Side chains at the interface between a nanobody and a response regulator

The target is a response regulator from Paraflavitalea, possibly a single domain of it: MQKLILLVDDDQDEFLILNEAVEMAGLPCYCLWANGADRAERLLQHILPDLILIDYNMPVTNGMACLRNIRKMYNLRQVPIVMYSNHINDTTREQARNEGAVCMQKTASIEQLVKHLSILAGEGKAISNFA

The starting binder is a nanobody of 125 residues: QVQLQESGGGLVQAGGSLRLSCAASGRTSSLNAMGWFRKAPGKEREFVAAILVKRDDTYYADSVKGRFAFSRDNAKNTVYLQMNSLKPEDTAVYYCVATSGFSLDPLDPEDYNYWGQGTQVTVSS

Backbone model:
């Protein structure tokens, strides 16, 4: 059974990088992409991911607003959410924590991304391992 | 670059059963979802059932839950829709659908880029 990872990011190149890293790592994961927050909210009416990655810097509705909207959706309250951003500071980290999410820095190294994903997707390795 | 061929439609009395088949050919390894939509005269296309092929998640319209069953034969790249306890309101052209897209709502017809030609199902009262 493959785990479903949903990436919410307005940049398709970020999705292609994630998808390649998952394949390179041999993870039992299947990736889907939502181009922006509004698209993510529509997809999430029907699909139930095992993990959601949300980019912070998106036009119209940023990643923090997206996170807050998703947390209002009853069937997704238990789904791990990671704020996946190039720029993580104390303010971003605290805001994410208040919504039950953690932060992960985007990396330029596909090897580091593979390592982080293995931790996130690993059975018994809860999202709290990033906190 | 994927072709879909439906079969199994026909005329049946209310309460009866039919089994629809859809064979996929071409670049089928790239598919992320397959499913069924239907179109009755004077109505918009209606979602019936779908599967995320890599995760085995199946989705059903509320109007068919408990009566229709979606299944798949990976070796033959074929999906099936077993339709039981058929009602006159199930009368429609049934379309097999598929997509290799990564941005995918299983219930949204606009997210499927491969469509079969359709097979008629007629349920008489």
């Amino acid at each position: 059974m493959q785990k479903l990872i949903l990436l919410v990011d307005d940049d398709q190149d970020e999705f292609l990088i994630l998808n390649e890293a998952v394949e390179m790592a041999g993870l039992p994961c299947y990736c889907l992409w939502a181009n922006g927050a509004d698209r993510a909210e529509r997809l999430l009416q029907h699909i139930l991911p095992d993990l959601i990655l949300i980019d912070y810097n998106m036009p119209v509705t940023n990643g923090m607003a997206c996170l807050r909207n998703i947390r209002k959706m009853y069937n997704l309250r238990q789904v791990p959410i990671v704020m996946y951003s190039n720029h993580i500071n104390d303010t971003t980290r605290e805001q994410a924590r208040n919504e039950g999410a953690v932060c992960m820095q985007k990396t330029a190294s596909i090897e580091q991304l593979v390592k982080h994903l293995s931790i996130l997707a690993g059975e018994g390795k809860a999202i709290s391992n990033f906190a | 670059q994927v072709q879909l061929q439906e079969s199994g439609g026909g005329l049946v009395q209310a309460g009866g059963s039919l089994r629809l088949s859809c064979a996929a050919s071409g670049r089928t390894s790239s598919l992320n979802a397959m499913g069924w939509f239907r179109k009755a005269p004077g109505k918009e296309r209606e979602f019936v059932a779908a599967i995320l092929v890599k995760r085995d998640d199946t989705y059903y319209a509320d109007s068919v839950k408990g009566r229709f069953a979606f299944s798949r034969d990976n070796a033959k790249n074929t999906v099936y829709l077993q339709m039981n306890s058929l009602k006159p309101e199930d009368t429609a052209v049934y379309y097999c659908v598929a997509t290799s897209g990564f941005s995918l709502d299983p219930l949204d017809p606009e997210d499927y880029n491969y469509w079969g030609q359709g097979t008629q199902v007629t349920v008489s009262s």

The site on the target takes in strand residues Leu4, Tyr30, Leu32, Trp33 and Ala34, helix residues Phe15, Arg39, Arg42, Leu43 and His46, and loop residues Met1, Gln2, Ile47, Leu48 and Asp50. Numbering is sequential along each chain rather than by an antibody scheme. All structures and binding effects here are computed and would need confirming by experiment. Each candidate carries substitutions in the binder and is compared with the parent sequence, the best design so far.

What happens on changing serine 103 to proline and leucine 107 to alanine? In CDR3, Ser103 hydrogen bonds with the target's Arg39 and Trp33 backbone, while Leu107 rests on its His46. The pair is expected to hurt greatly, leaving no reliable binding pose. Proline lacks serine's hydroxyl and backbone NH, so lost hydrogen bonds are a likely cause, though alanine also offers less packing surface.

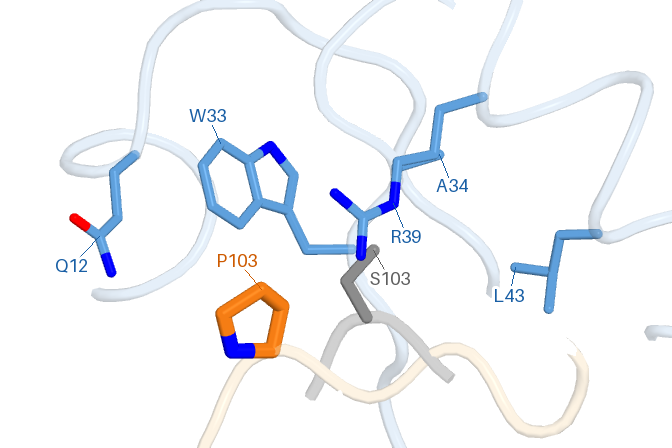
Serine 103 to proline near target Trp33 and Arg39, with the old side chain gray, the new one orange and target residues blue. These views use one predicted model apiece and draw its polar contacts as dashes; some don't hold up in repeat predictions, and the text doesn't count them.

How do leucine 52 to aspartate and aspartate 105 to isoleucine fare? Leu52, in CDR2, grazes target Leu4 and Tyr30, and Asp105 hydrogen bonds to target His46. Binding is expected to be hurt badly, and the binder cannot be placed with confidence. Plausibly a charge is unwelcome beside nonpolar surface, and isoleucine cannot supply the hydrogen bond.

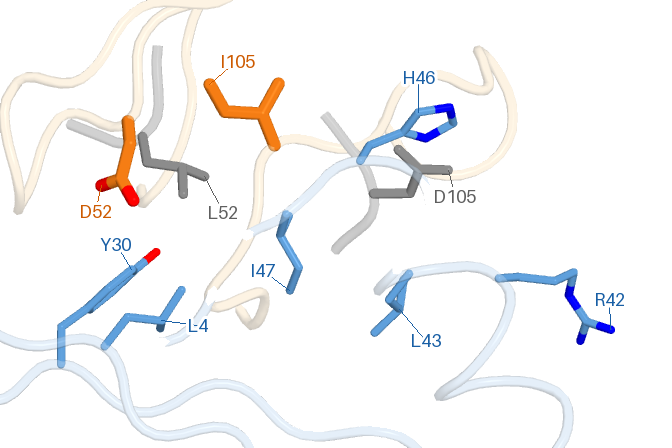
Leucine 52 to aspartate and aspartate 105 to isoleucine, overlaid on the parent's pose near target Tyr30 and His46.

What about lysine 54 to asparagine, serine 103 to glutamate and aspartate 111 to glycine? Lys54 lies against target Tyr30, while Ser103 hydrogen bonds to target Arg39 and Asp111 forms a salt bridge with it. This candidate is expected to hurt severely, and its pose is uncertain. Glutamate might seem a natural partner for arginine, but it may be too long here, and glycine removes the existing bridge.

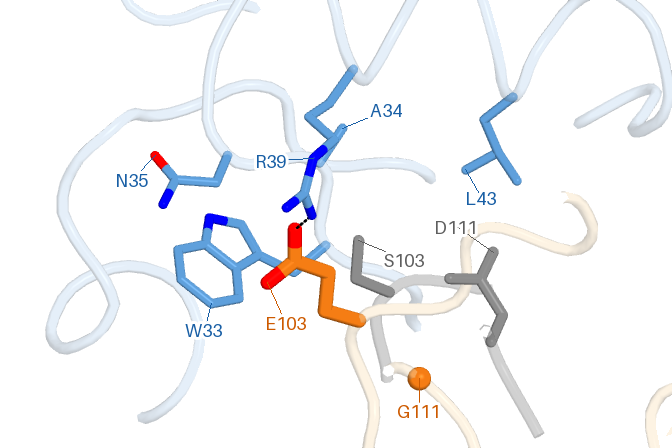
Serine 103 to glutamate and aspartate 111 to glycine near target Trp33 and Arg39.

What is the effect of asparagine 32 to phenylalanine with leucine 107 to tyrosine? The binder's Asn32, in CDR1, touches target Tyr30 and shares a backbone hydrogen bond with it; Leu107 meets target His46. Together they are expected to hurt. Phe32 covers target Tyr30 and Leu32, Tyr107 stays on His46, and the binder's Arg55 reaches Tyr30, but the hydrogen bond disappears. The extra packing may not repay that loss.

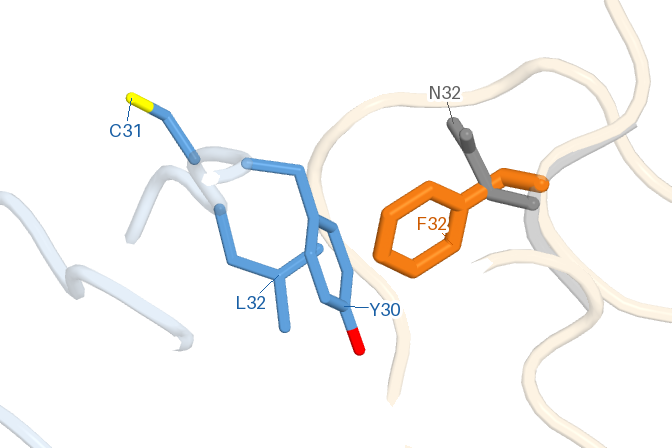
Asparagine 32 to phenylalanine beside target Tyr30 and Leu32.

Where do lysine 54 to arginine, leucine 104 to isoleucine and leucine 107 to valine lead? Lys54 contacts target Tyr30 and Leu107 target His46, while Leu104 only brushes target Leu32, Arg39, Leu43 and Ile47. The combination is expected to help, and it becomes the parent sequence. Arg54 and Val107 keep the old partners, and Ile104 now packs against Leu32. Side chains branched close to the backbone may steady CDR3, but no single substitution can take the credit.

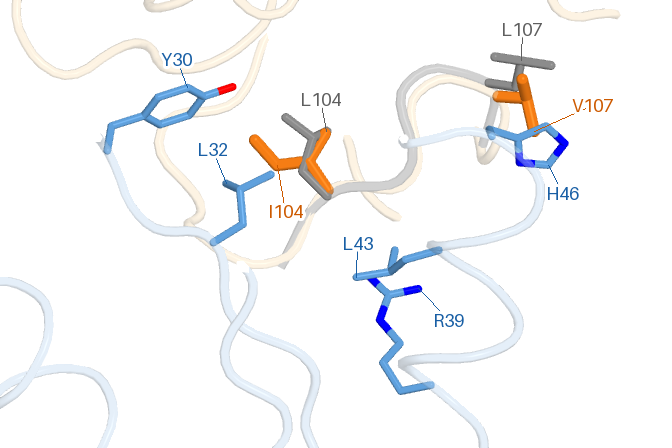
Leucine 104 to isoleucine and leucine 107 to valine near target Leu32, Leu43 and His46.

What follows from arginine 55 to lysine and phenylalanine 102 to valine? Arg55 touches the target's Gln2, Leu4 and Tyr30, hydrogen bonds to its Leu48 backbone and forms a salt bridge with its Asp50. Phe102 sits on target Phe15 and pairs backbone to backbone with target Trp33. These substitutions are expected to help, and both join the parent sequence.

Lys55 keeps everything except the Gln2 contact, and Val102 adds packing on Trp33. Elsewhere, Leu52 settles on target Ile47 and Arg54 gains a backbone hydrogen bond with target Gln2, while Ser103 and Ile104 lose their packing on Trp33 and Leu32 respectively. The smaller side chains perhaps let both loops seat better.

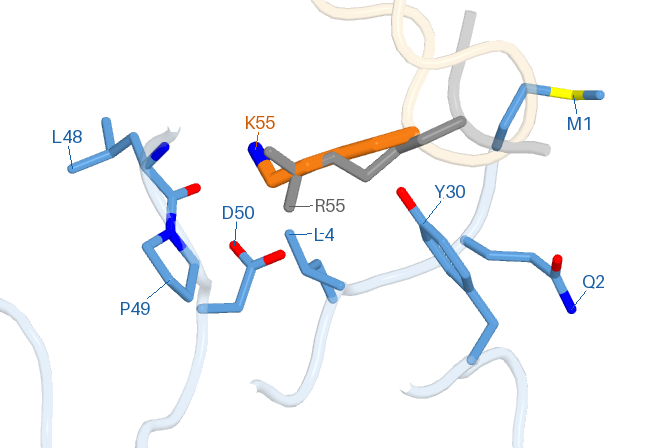
Arginine 55 to lysine among target Leu4, Tyr30, Leu48 and Asp50.

How does binding respond to arginine 54 to histidine, aspartate 105 to glycine and proline 106 to threonine? Arg54 meets target Gln2 and Tyr30, Asp105 touches target Leu43 and bonds to His46, and Pro106 lies on target His46 and Ile47. The set is expected to hurt heavily, with no dependable pose. Gaining a glycine and losing a proline probably loosens CDR3, besides removing aspartate's hydrogen bond.

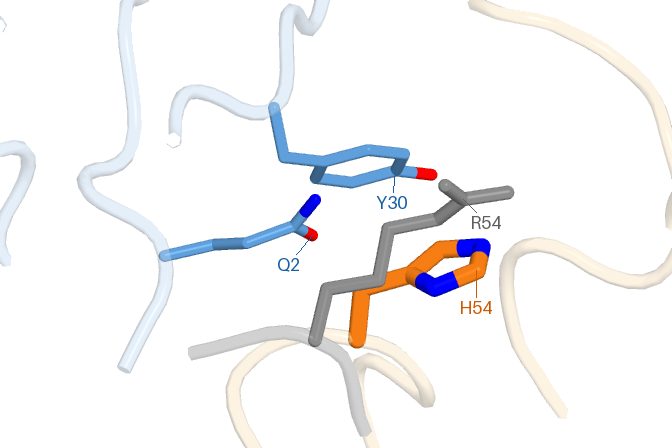
Arginine 54 to histidine beside target Gln2 and Tyr30.

What if arginine 54 to lysine and valine 102 to phenylalanine restore two starting residues? Arg54 contacts target Gln2 and Tyr30, and Val102 nestles against target Phe15 and Trp33. The reversal is expected to hurt. Lys54 retains arginine's contacts, whereas Phe102 keeps Phe15 and the backbone bond but stops packing on Trp33, and Leu52 loses target Ile47. This points toward valine fitting better, although lysine may contribute.

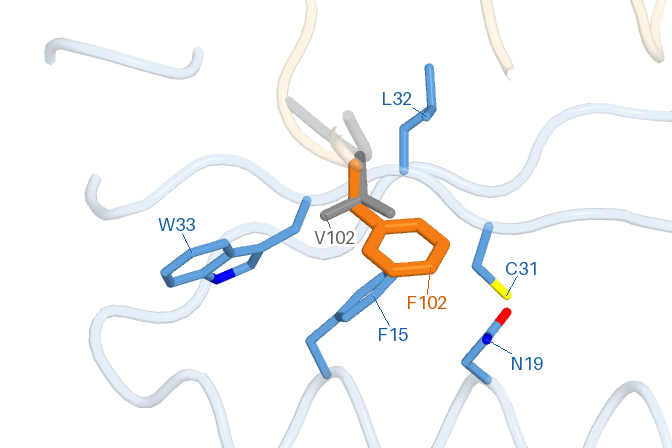
Valine 102 to phenylalanine beside target Phe15 and Trp33.

What comes of tyrosine 59 to glycine and aspartate 111 to asparagine? In the parent sequence, Tyr59 of CDR2 covers target His46 and Ile47, and Asp111 pairs with target Arg39. Expected to hurt sharply, this candidate yields no trustworthy complex. It gives up both an aromatic surface and a charge, and either loss could be responsible.

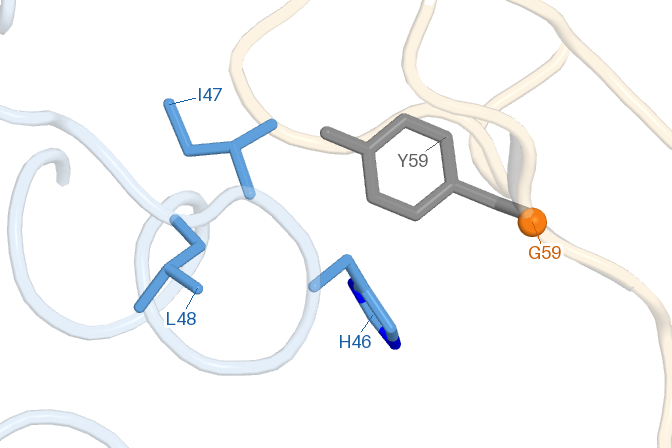
Tyrosine 59 to glycine, overlaid on the parent's pose near target His46 and Ile47.

What do aspartate 57 to tyrosine, glycine 101 to phenylalanine and valine 102 to methionine do? Asp57 and Gly101 skim target Leu48 and Leu32 respectively, and Val102 contacts target Phe15 and Trp33. They are expected to hurt a great deal, and the binding mode is unresolved. All three add bulk, which may disturb the backbone pairing with Trp33.

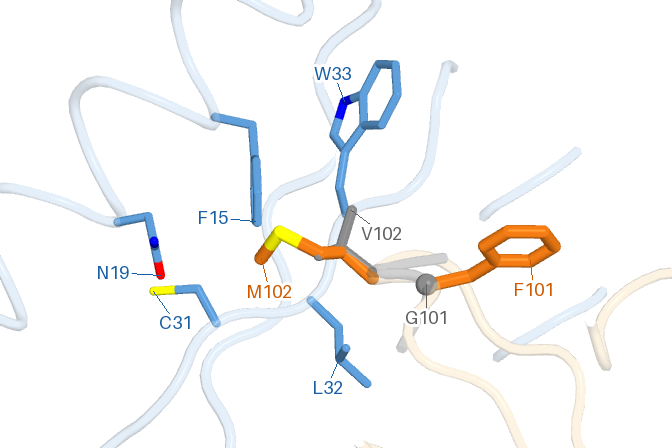
Glycine 101 to phenylalanine and valine 102 to methionine, overlaid on the parent's pose near target Phe15, Leu32 and Trp33.

How do leucine 52 to isoleucine, serine 103 to asparagine and valine 107 to isoleucine compare with the parent sequence? Leu52 touches target Ile47, Ser103 bonds to target Trp33 and Arg39, and Val107 touches target His46. Conservative as they look, they are expected to hurt greatly, and no convincing pose emerges. Asparagine can form hydrogen bonds, but perhaps not within the space serine occupies.

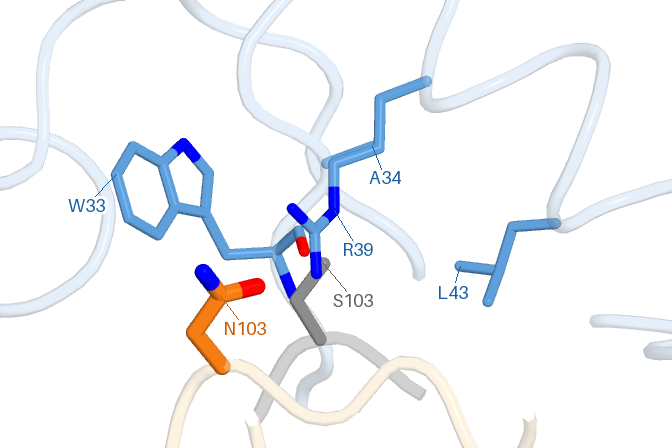
Serine 103 to asparagine near target Trp33, Ala34 and Arg39.

What results from valine 102 to tryptophan with serine 103 to tryptophan? Both original residues hydrogen bond to the backbone of target Trp33, with Val102 also on target Phe15. The predicted fit becomes unreliable, and the pair is expected to hurt severely. Two large rings probably cannot be accommodated where the chains run so close.

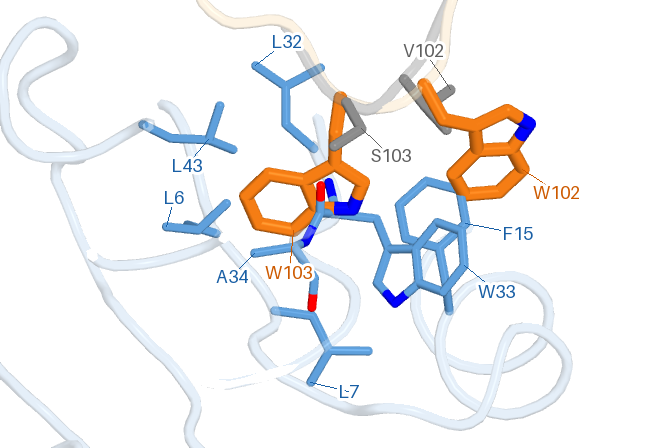
Valine 102 and serine 103 each to tryptophan, overlaid on the parent's pose near target Phe15, Trp33 and Leu43.

And valine 102 to tyrosine, serine 103 to alanine and isoleucine 104 to glycine? The first two positions hold target Trp33, and Ile104 lightly touches target Leu32, Arg39, Leu43 and Ile47. These are expected to hurt badly, leaving the binder's placement in doubt. Alanine is small but has no hydroxyl, suggesting that size alone is not enough at 103, though either neighboring substitution could explain the result.

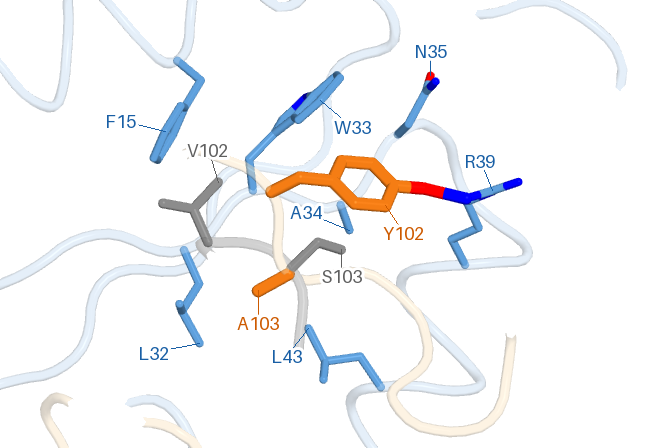
Valine 102 to tyrosine and serine 103 to alanine near target Phe15, Trp33 and Arg39.

What is the outcome of asparagine 32 to methionine, leucine 52 to tryptophan and lysine 55 to valine? Asn32 now only grazes target Tyr30 and Leu32, Leu52 meets target Ile47, and Lys55 bonds to target Leu48 and Asp50. The trio is expected to hurt heavily and gives no settled pose. Valine cannot make lysine's polar contacts, and tryptophan may crowd the interface.

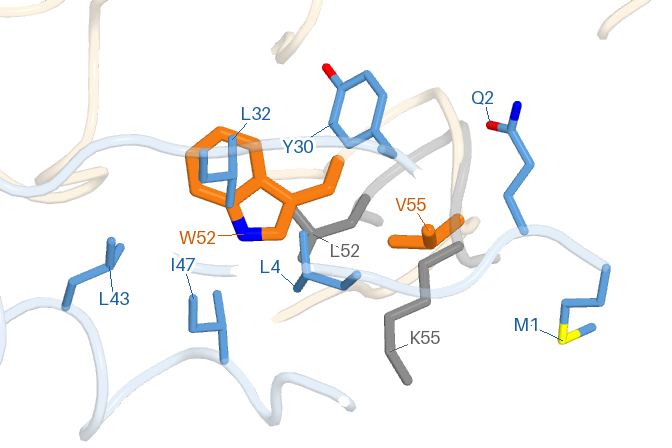
Leucine 52 to tryptophan and lysine 55 to valine near target Leu4, Tyr30 and Ile47.

Where do leucine 52 to phenylalanine and serine 103 to threonine leave the design? Leu52 rests on target Ile47, and Ser103 links target Trp33 and Arg39. The candidate is expected to hurt sharply, with no credible docking. Threonine keeps a hydroxyl, so either its extra methyl group or the ring at 52 may be too much; the two cannot be separated.

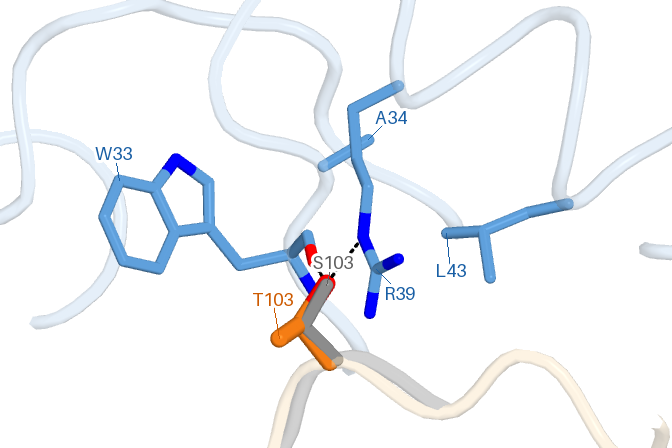
Serine 103 to threonine near target Trp33, Arg39 and Leu43.

What changes with arginine 54 to isoleucine, lysine 55 to glutamine and aspartate 108 to tyrosine? Arg54 lies along target Tyr30, Lys55 pairs with target Asp50, and Asp108 has no lasting target contact. These substitutions are expected to hurt greatly, and the complex is poorly defined. Glutamine is polar but neutral, so loss of the salt bridge is a plausible reason.

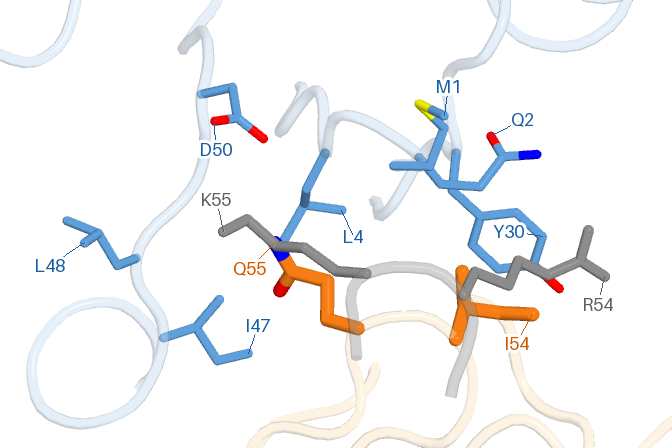
Arginine 54 to isoleucine and lysine 55 to glutamine near target Gln2, Tyr30 and Asp50.

How do valine 102 to phenylalanine, isoleucine 104 to valine and aspartate 111 to asparagine perform? Val102 packs against target Phe15 and Trp33, Ile104 makes only glancing contacts, and Asp111 bridges to target Arg39. Binding is expected to be hurt badly, though a pose remains. Phe102 again loses the Trp33 packing, Val104 stays marginal, and Asn111 replaces the salt bridge with a hydrogen bond. The missing charge probably compounds a poorer fit at 102.

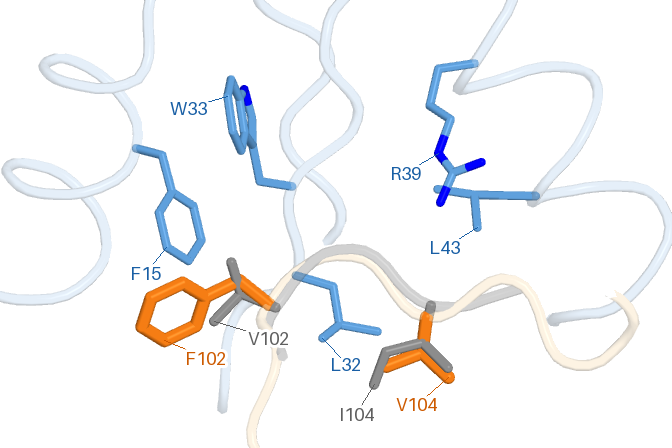
Valine 102 to phenylalanine and isoleucine 104 to valine near target Phe15, Leu32 and Trp33.

The best design overall therefore carries lysine 54 to arginine, arginine 55 to lysine, phenylalanine 102 to valine, leucine 104 to isoleucine and leucine 107 to valine. It has a confidently predicted interface and is expected to bind far better than the starting nanobody.

Its sequence is: QVQLQESGGGLVQAGGSLRLSCAASGRTSSLNAMGWFRKAPGKEREFVAAILVRKDDTYYADSVKGRFAFSRDNAKNTVYLQMNSLKPEDTAVYYCVATSGVSIDPVDPEDYNYWGQGTQVTVSS

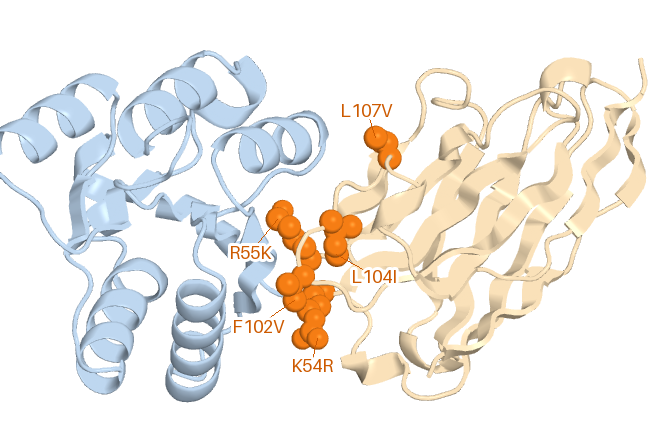
The whole final complex, with the target pale blue, the binder pale orange and side chains that differ from the start as orange spheres.

Against this target, the predictions favor a compact nonpolar side chain, valine, at binder position 102 to meet Phe15 and Trp33, followed by serine at 103 to hydrogen bond with Trp33 and Arg39. They favor opposite charges at two anchors: Lys55 for the target's Asp50 and Asp111 for its Arg39. Binder Asp105 supplies a hydrogen bond to target His46, while Leu52, Tyr59, Pro106 and Val107 cover the His46 and Ile47 patch. Arg54 lies on target Tyr30, and Ile104 sits lightly near target Leu32.

The predictions argue against bulky residues at 101 to 103, neutralizing either salt bridge, introducing glycine at contact positions, and replacing Ser103 or Leu52 even with close relatives. Because every candidate combines substitutions, these are patterns across candidates rather than isolated effects. What they favor is modest reshaping of side chains that preserves the salt bridges and the hydrogen bonds to Trp33, Arg39 and His46.